# Fitting a minibinder to the loops and helices of a cupin protein

The surface this binder covers is a patchwork of glycine-rich loops, a short stretch of strand and two helical segments, so much of what it offers a partner is bare backbone. It belongs to a cupin domain-containing protein from Actinomycetes, and the sequence shown may be just one domain.

Target: MAGTHKKPEELDTELTGGIKSGGEEWGEFTVRYVEVPAGTDVTPLLKGMPGDLCQCPHWGLMLKGEMWQRYADGSEMVTREGELFYWPPGHTGINHVDATFIEFSPTTDLRPVIEHMARLLE

Starting binder: SYQKLFSMSISELMEVAQEEIDKQDGKAREEYEEVYDALDEMEKAGSTDKVKQRMLTAKILMLLVSQ

A model of the two together, with the target as the first chain:
Amino acid sequence: MAGTHKKPEELDTELTGGIKSGGEEWGEFTVRYVEVPAGTDVTPLLKGMPGDLCQCPHWGLMLKGEMWQRYADGSEMVTREGELFYWPPGHTGINHVDATFIEFSPTTDLRPVIEHMARLLE
Amino acid sequence: SYQKLFSMSISELMEVAQEEIDKQDGKAREEYEEVYDALDEMEKAGSTDKVKQRMLTAKILMLLVSQ
Repeated sequence: MAGTHKKPEELDTELTGGIKSGGEEWGEFTVRYVEVPAGTDVTPLLKGMPGDLCQCPHWGLMLKGEMWQRYADGSEMVTREGELFYWPPGHTGINHVDATFIEFSPTTDLRPVIEHMARLLE
Repeated sequence: SYQKLFSMSISELMEVAQEEIDKQDGKAREEYEEVYDALDEMEKAGSTDKVKQRMLTAKILMLLVSQ
């Protein structure tokens, strides 16, 4: 595959479970542009996954706002605007403010999560 | 389809909660009643608080997927 480049907002997005997101496979990784409105809790969308959490690691950049990550042990972290991030396996997320970010994830880890969320929302 | 929850009005969400209240008992029923009451309060107040509505929608989804 030849190299590619585009602005994050040029990724083709759709609205799923109140979250606007779009993605594209670049080599072994999927890049996603995600807009998560304030008041979004992704935890219900993960019900039935191992640990009822997202097991796909994410690397990325917070473009706007903040995201709260929660882990199985009850610990939390906050990723703030302008920060690079690494969200290890076993996380969920909630937004108290609008957030926009880009993330890179191994496609083989991401696909089951995306498919699970889609099946649950059917 | 659970996807429709995210496009429903407050009154439509109250109908979903009421349907579950009519079917459930115990703790599950109580949780749906709490959501219904919060939505009812918003509707009576004429609230346009999109954040609170989205949080209550997520709570309904959590209850539905947990049964």

The binder has 67 residues. Its N-terminus and helix 1 meet the target's L15 to G18 stretch and L121, while helix 4 runs along target residues P37 to K47.

Every structure and binding effect here is computed, and none is measured. At each step a script makes one or two swaps in the baseline, the best design so far.

## The tip of helix 1 and the face of helix 4

Step 1. Does the Y2L variant still hold onto the target as well as before?

Result: Yes, and it is predicted to hold even better. Leucine, like tyrosine, rests against target L121, and the hydrogen bond between their backbones stays. Two leucines make a natural hydrophobic pair, but the unchanged contacts don't explain the gain. Y2L joins the baseline.

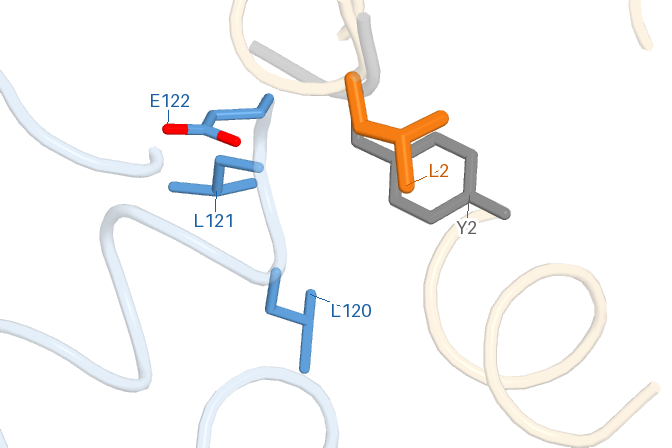
Y2L beside target L120, L121 and E122, with the old side chain in gray, the new one in orange and target residues in blue. Throughout, dashed lines are the polar contacts of just the one model drawn; the text follows the consensus of the predictions, so the two can differ.

Step 2. Does L2R/M55Q leave binding intact?

Result: No, predicted binding is badly impaired. The variant has no reliable placement on the target. In the baseline, L2 touches target L121 and M55 covers target G39. Making both polar may cost hydrophobic contact, though neither swap can be singled out.

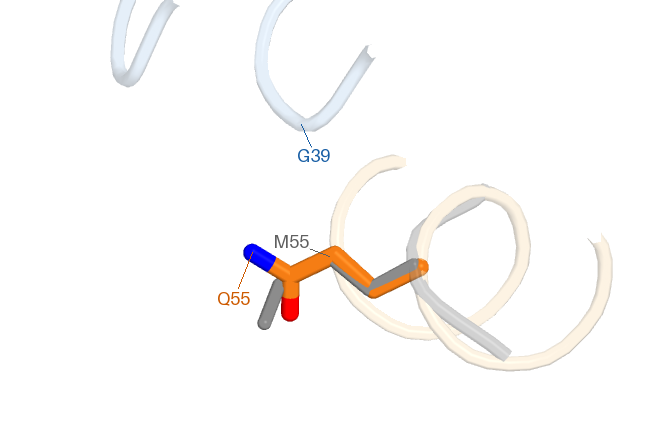
M55Q near target G39, with the variant laid onto the baseline's pose.

Step 3. How does L2W/A58K alter the way the binder recognises the target?

Result: Modelled recognition worsens sharply, and no trustworthy complex emerges. Tryptophan brings a large ring to the spot beside target L121. Lysine adds length and charge where A58 only grazes target D41 and P44. Either could be the obstacle.

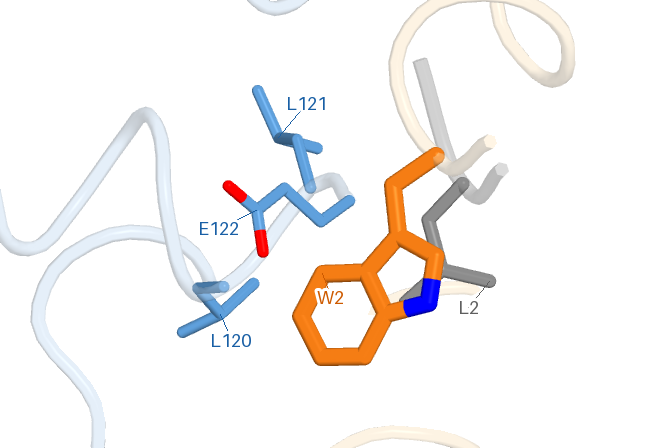
L2W near target L120, L121 and E122, superimposed on the baseline's pose.

## Helix 4 along the target's P37 to P44 stretch

Step 4. Would the M62I variant outcompete the baseline for the target?

Result: No, it is predicted to lose by a wide margin. M62 lies against target T43 and P44, whereas the variant's position is uncertain. Isoleucine is also hydrophobic, but it is shorter and branches next to the backbone, so it may not reproduce methionine's fit.

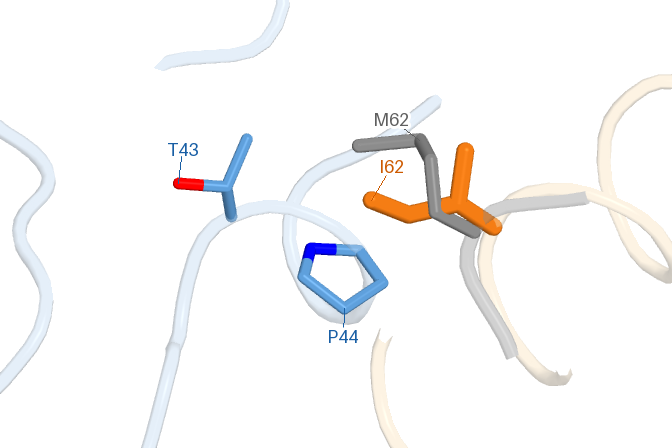
M62I beside target T43 and P44.

Step 5. How would M62G change the interaction with the target?

Result: It is expected to weaken it greatly, leaving no dependable binding arrangement. Glycine removes the side chain that covers target T43 and P44, and it also tends to loosen helices. In this baseline, the methionine appears to supply contact that nothing else makes up for.

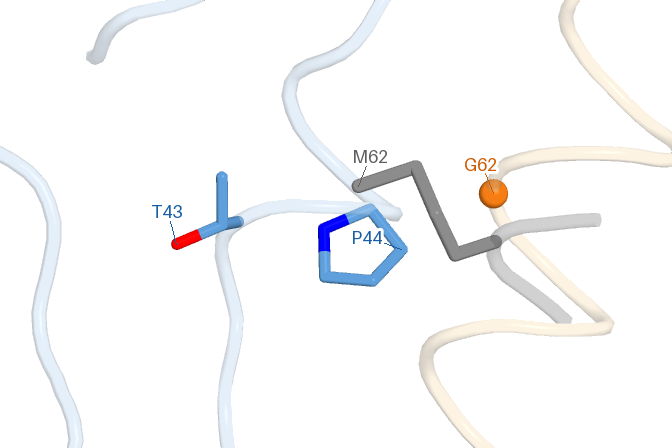
M62G beside target T43 and P44.

Step 6. Does the R54S variant keep the baseline's grip on the target?

Result: No, its predicted grip is far weaker, and the model cannot place it with confidence. R54 leans on target P37 and hydrogen-bonds to the backbone of target A38. Arginine combines a long stem for packing with a tip that donates to carbonyls, and serine is probably too short to do both jobs.

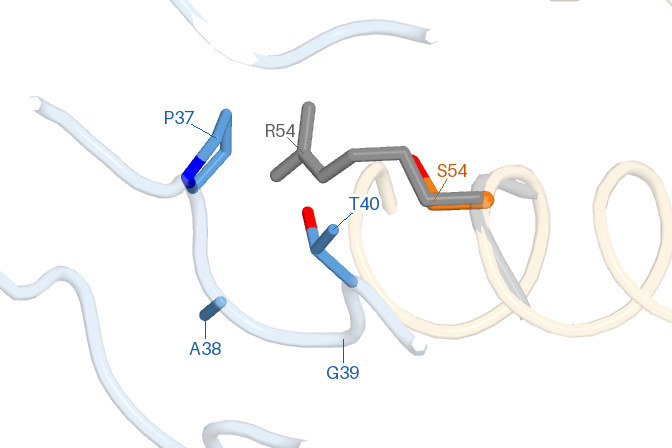
R54S near target P37, A38, G39 and T40, overlaid on the baseline's pose.

## The target's G17 loop and P44 helix

Step 7. Does binding survive Q3N/A58E intact?

Result: No, the pair impairs predicted binding. Q3 hydrogen-bonds to the backbone of target L15 and G17 and touches T16. The shorter asparagine keeps G17 and the backbone link to L121, which it now also rests on, but lets go of L15 and T16.

E58 reaches target T40 and D41 and bonds to D41's backbone, though this puts two acidic residues close together. Binder R54 also shifts from target P37 and A38 to G17, G18 and T40. Despite the new contacts, both swaps are dropped.

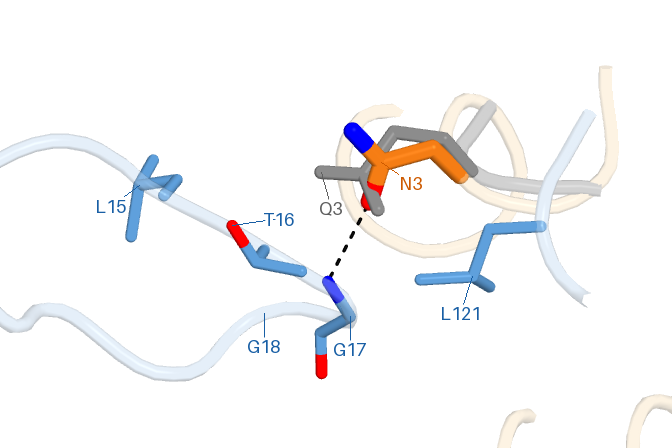
Q3N among target L15, T16, G17, G18 and L121.

Step 8. What does F6N/L61F do to recognition of the target?

Result: Predicted recognition becomes much worse, with no convincing docked structure. Asparagine removes the flat F6 ring that lies over target G17 and G18. Phenylalanine adds bulk where L61 fits among target P44, L45 and L121. Lost cover, crowding or both could be responsible.

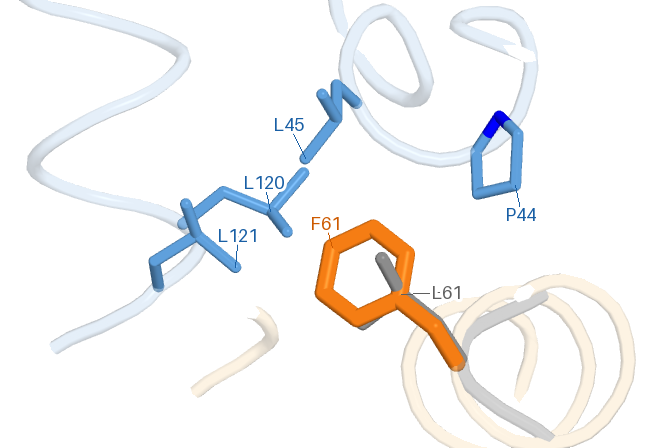
L61F near target P44, L45, L120 and L121, laid onto the baseline's pose.

Step 9. Would A58N/M62L outcompete the baseline?

Result: Plausibly not; in the model they look evenly matched. N58 adds a hydrogen bond to the backbone of target G39. L62 keeps target P44 and trades T43 for K47, while binder V65 picks up P44. Methionine is thus replaceable in this pairing, but the baseline stays.

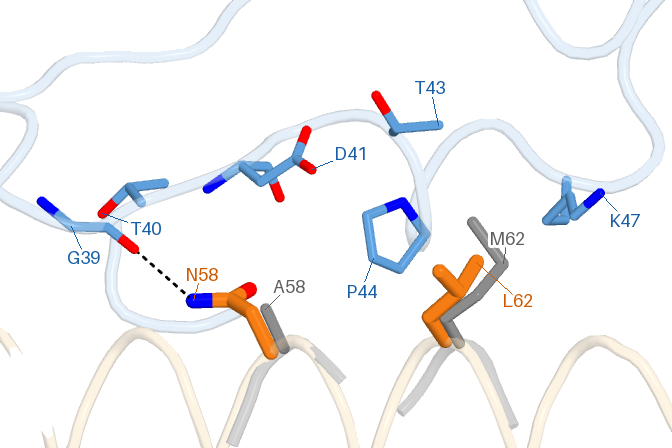
A58N/M62L along target G39, T40, D41, T43, P44 and K47.

Step 10. How would L2N/L61M affect the interaction?

Result: It would weaken it severely, by this prediction, and the binder's placement becomes unreliable. Both baseline leucines touch target L121, and L61 also meets target P44 and L45. A polar asparagine and a more flexible methionine may together loosen that hydrophobic cluster.

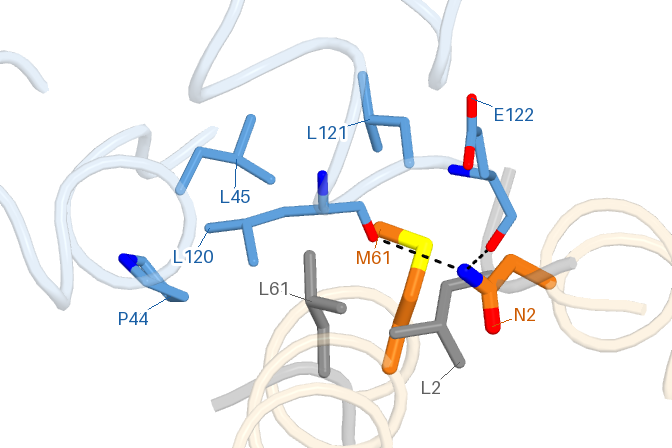
L2N/L61M around target P44, L45, L120, L121 and E122.

## Around target D41, L45 and L121

Step 11. Does the A58F/M62G variant hold onto the target as well as the baseline does?

Result: Yes, and the model has it holding better. Where alanine hardly reaches the target, F58 packs against T40, D41 and L45. G62 only brushes target P44, which binder V65 now contacts, and R54 moves its backbone hydrogen bond from target A38 to G18.

M62G alone fares very poorly in step 5, so adding F58 is what rescues it. The ring may replace the lost packing from one helical turn away. Whether glycine in turn helps by making room is unknown, since A58F is not tried alone. Both swaps enter the baseline.

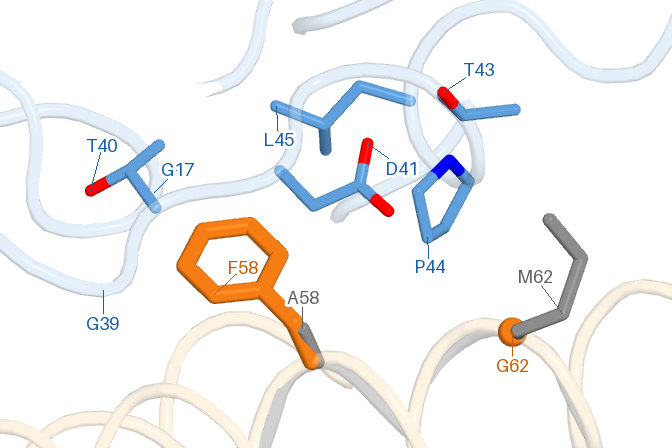
A58F/M62G facing target G39, T40, D41, T43, P44 and L45.

Step 12. Does L2K leave binding intact?

Result: Yes, predicted binding is essentially untouched. Lysine keeps the backbone hydrogen bond and packing with target L121, presumably using its hydrocarbon stem in place of leucine. Elsewhere, Q3 loses its backbone link to target L121, F58 leaves target L45 and V65 leaves target K47, at little apparent cost. The baseline keeps L2.

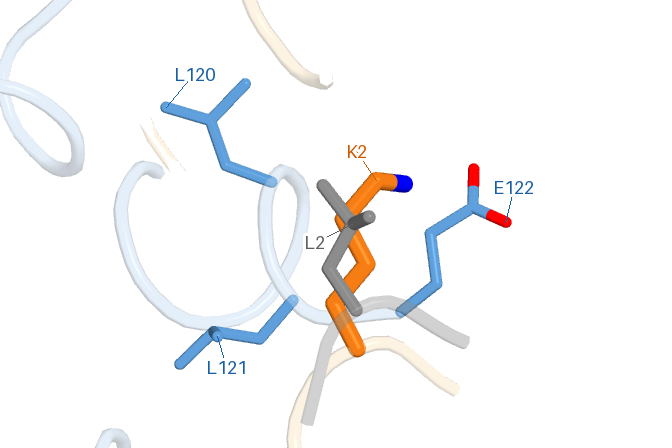
L2K beside target L120, L121 and E122.

Step 13. How does F58L alter recognition of the target?

Result: Recognition worsens drastically in the model, which settles on no credible complex. Leucine is hydrophobic but lacks the ring's reach and flat face, and may fail to span target T40, D41 and L45. With glycine at binder position 62, that loss is probably hard to absorb.

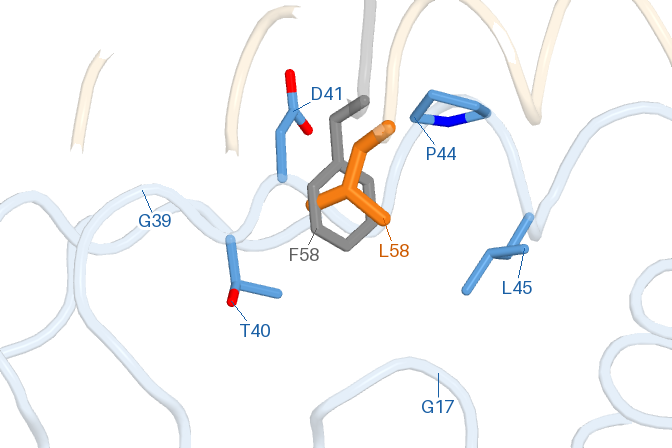
F58L near target G17, G39, T40, D41, P44 and L45.

## Between the target's G18 and G39 loops

Step 14. Would F6Y/R54N beat the baseline to the target?

Result: No, it is expected to lose heavily. Y6 covers target G17 and G18 just as phenylalanine does. N54 hydrogen-bonds to target T40 and the A38 backbone, but gives up arginine's bond to G18 and its packing on G18, P37 and G39. The contacts point toward position 54, although the added hydroxyl on Y6 could also matter.

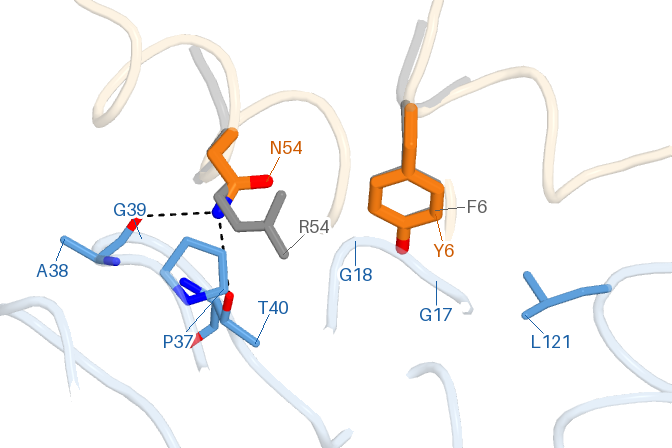
F6Y/R54N among target G17, G18, P37, A38, G39 and T40.

Step 15. How would R54L/L61W change the interaction?

Result: The prediction is a much weaker interaction, with the binder's location left in doubt. Leucine's side chain cannot make the hydrogen bonds that R54 forms with target G18 and T40. Tryptophan, meanwhile, may be too large for L61's seat on target P44 and L45.

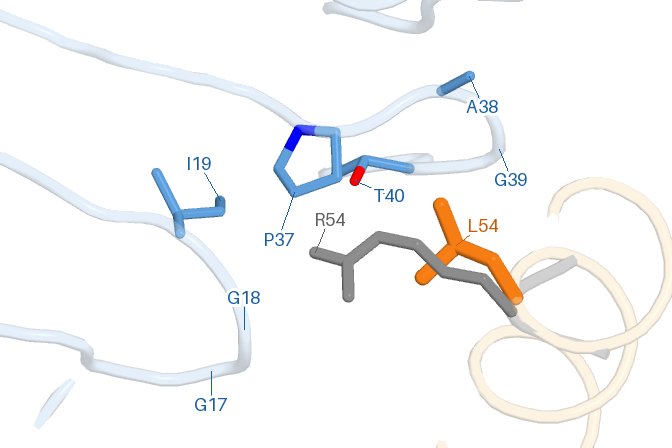
R54L near target G18, P37, G39 and T40, superimposed on the baseline's pose.

Step 16. Does the S1L/R54I variant hold on as well as the baseline?

Result: No, its computed hold is far poorer, and no clear binding mode appears. S1L puts a greasy side chain where serine touches the acidic target E122. R54I removes arginine's hydrogen bonds from a site rich in exposed backbone. Their separate costs are unknown.

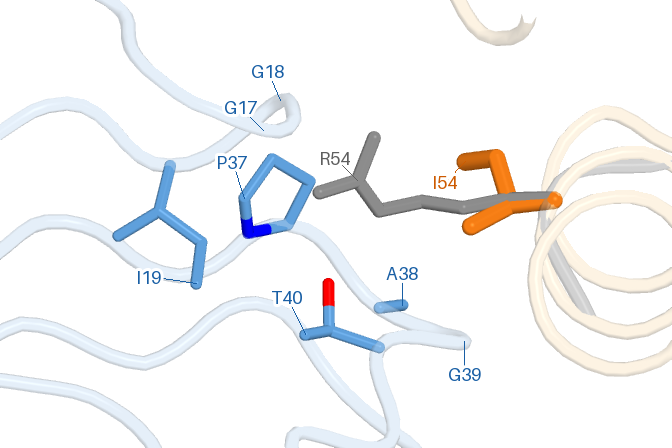
R54I near target G18, P37, G39 and T40, overlaid on the baseline's pose.

Step 17. Does R54D/G62N preserve binding?

Result: No, modelled binding is severely impaired. D54 touches only target G39, and the bonds to G18 and T40 disappear. Aspartate is short and, when charged, cannot donate to backbone carbonyls. N62 makes fuller contact with target P44 than glycine does, but the pair still falls far behind.

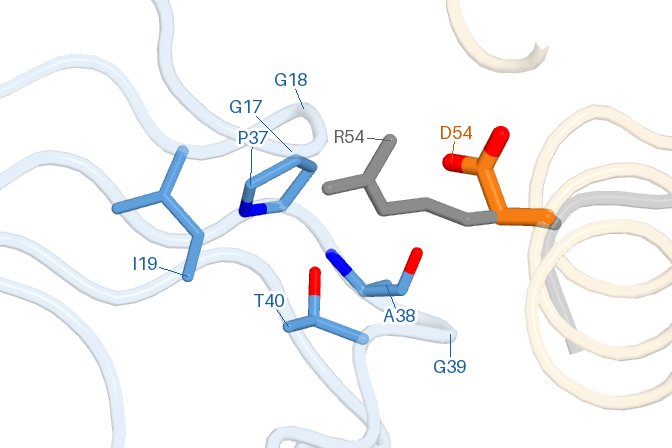
R54D among target G18, P37, A38, G39 and T40.

Step 18. How does R54S/L61I alter the way the binder recognises the target?

Result: Predicted recognition worsens. S54 touches target G39 and bonds to its backbone, but loses G18, P37 and T40. I61 only skims target P44, L45, L120 and L121. Binder M55 gains target I94, and F58 gains target P44 as V65 loses it. Shorter reach at 54 and looser packing at 61 may both contribute, and the baseline stands.

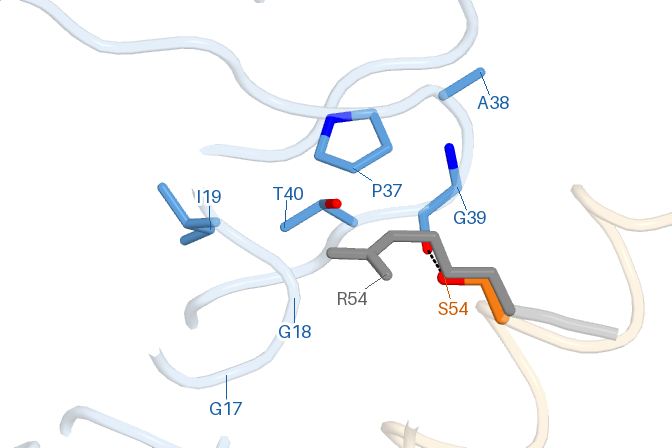
R54S among target G18, P37, A38, G39 and T40.

## Binder positions 2 and 58

Step 19. Would the L2Y/F58Y variant outcompete the baseline for the target?

Result: Yes, the prediction suggests it would. Y2 makes the same contacts with target L121 as leucine. Y58 keeps the ring's packing on target T40, D41 and L45, adds P44, and hydrogen-bonds to the backbone of G18. Binder R54 switches its backbone bond from target G18 to A38, while Q3 loses target T16 and V65 loses target P44.

Tyrosine's hydroxyl lets one side chain link the glycine loop to the P44 helix. That is an appealing explanation, especially as L2Y undoes the favorable swap of step 1, but F58Y is not tested alone. Both swaps are kept.

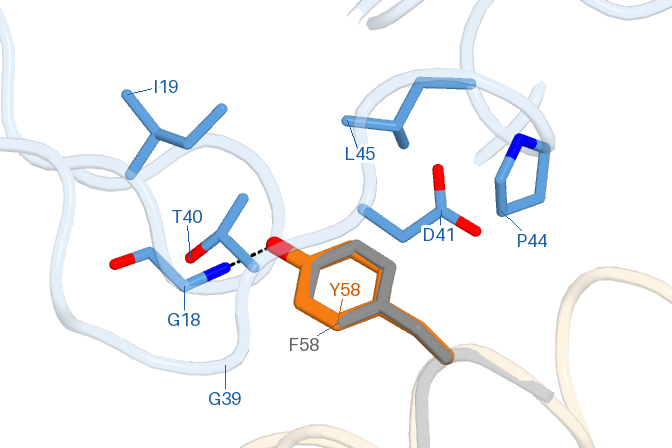
F58Y among target G18, T40, D41, P44 and L45.

## The whole interface

The best design overall comes from step 19. With position 2 back to tyrosine, it differs from the start only by A58Y/M62G. Its modelled interface is confident, and it is predicted to bind far better than the starting design.

Final binder: SYQKLFSMSISELMEVAQEEIDKQDGKAREEYEEVYDALDEMEKAGSTDKVKQRMLTYKILGLLVSQ

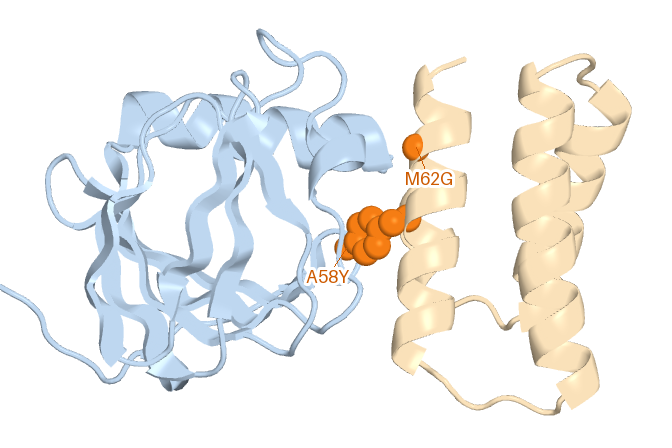
The final complex, with the target in pale blue, the binder in pale orange and the side chains that differ from the start as orange spheres.

On helix 4, the predictions favor an aromatic ring at binder position 58 over target T40, D41 and L45, with tyrosine also reaching the G18 backbone. They favor arginine at 54, long enough to pack along the P37 to G39 loop and donate to its backbone. Every variant lacking it does worse, though only R54S is tried alone.

Leucine at 61 against target P44 and L45, methionine at 55 over target G39 and valine at 65 by target K47 complete that face. On helix 1, position 2 accepts tyrosine, leucine or lysine while holding the backbone of target L121. Q3 bonds to target G17, and F6 covers G17 and G18. The support for keeping residues 3, 6, 55 and 61 comes only from paired swaps, and V65 is never varied.

The predictions argue against short or purely hydrophobic side chains at 54, and against leucine at 58 alongside G62. They also disfavor glycine or isoleucine at 62 while 58 is still alanine, so those two positions are best chosen together.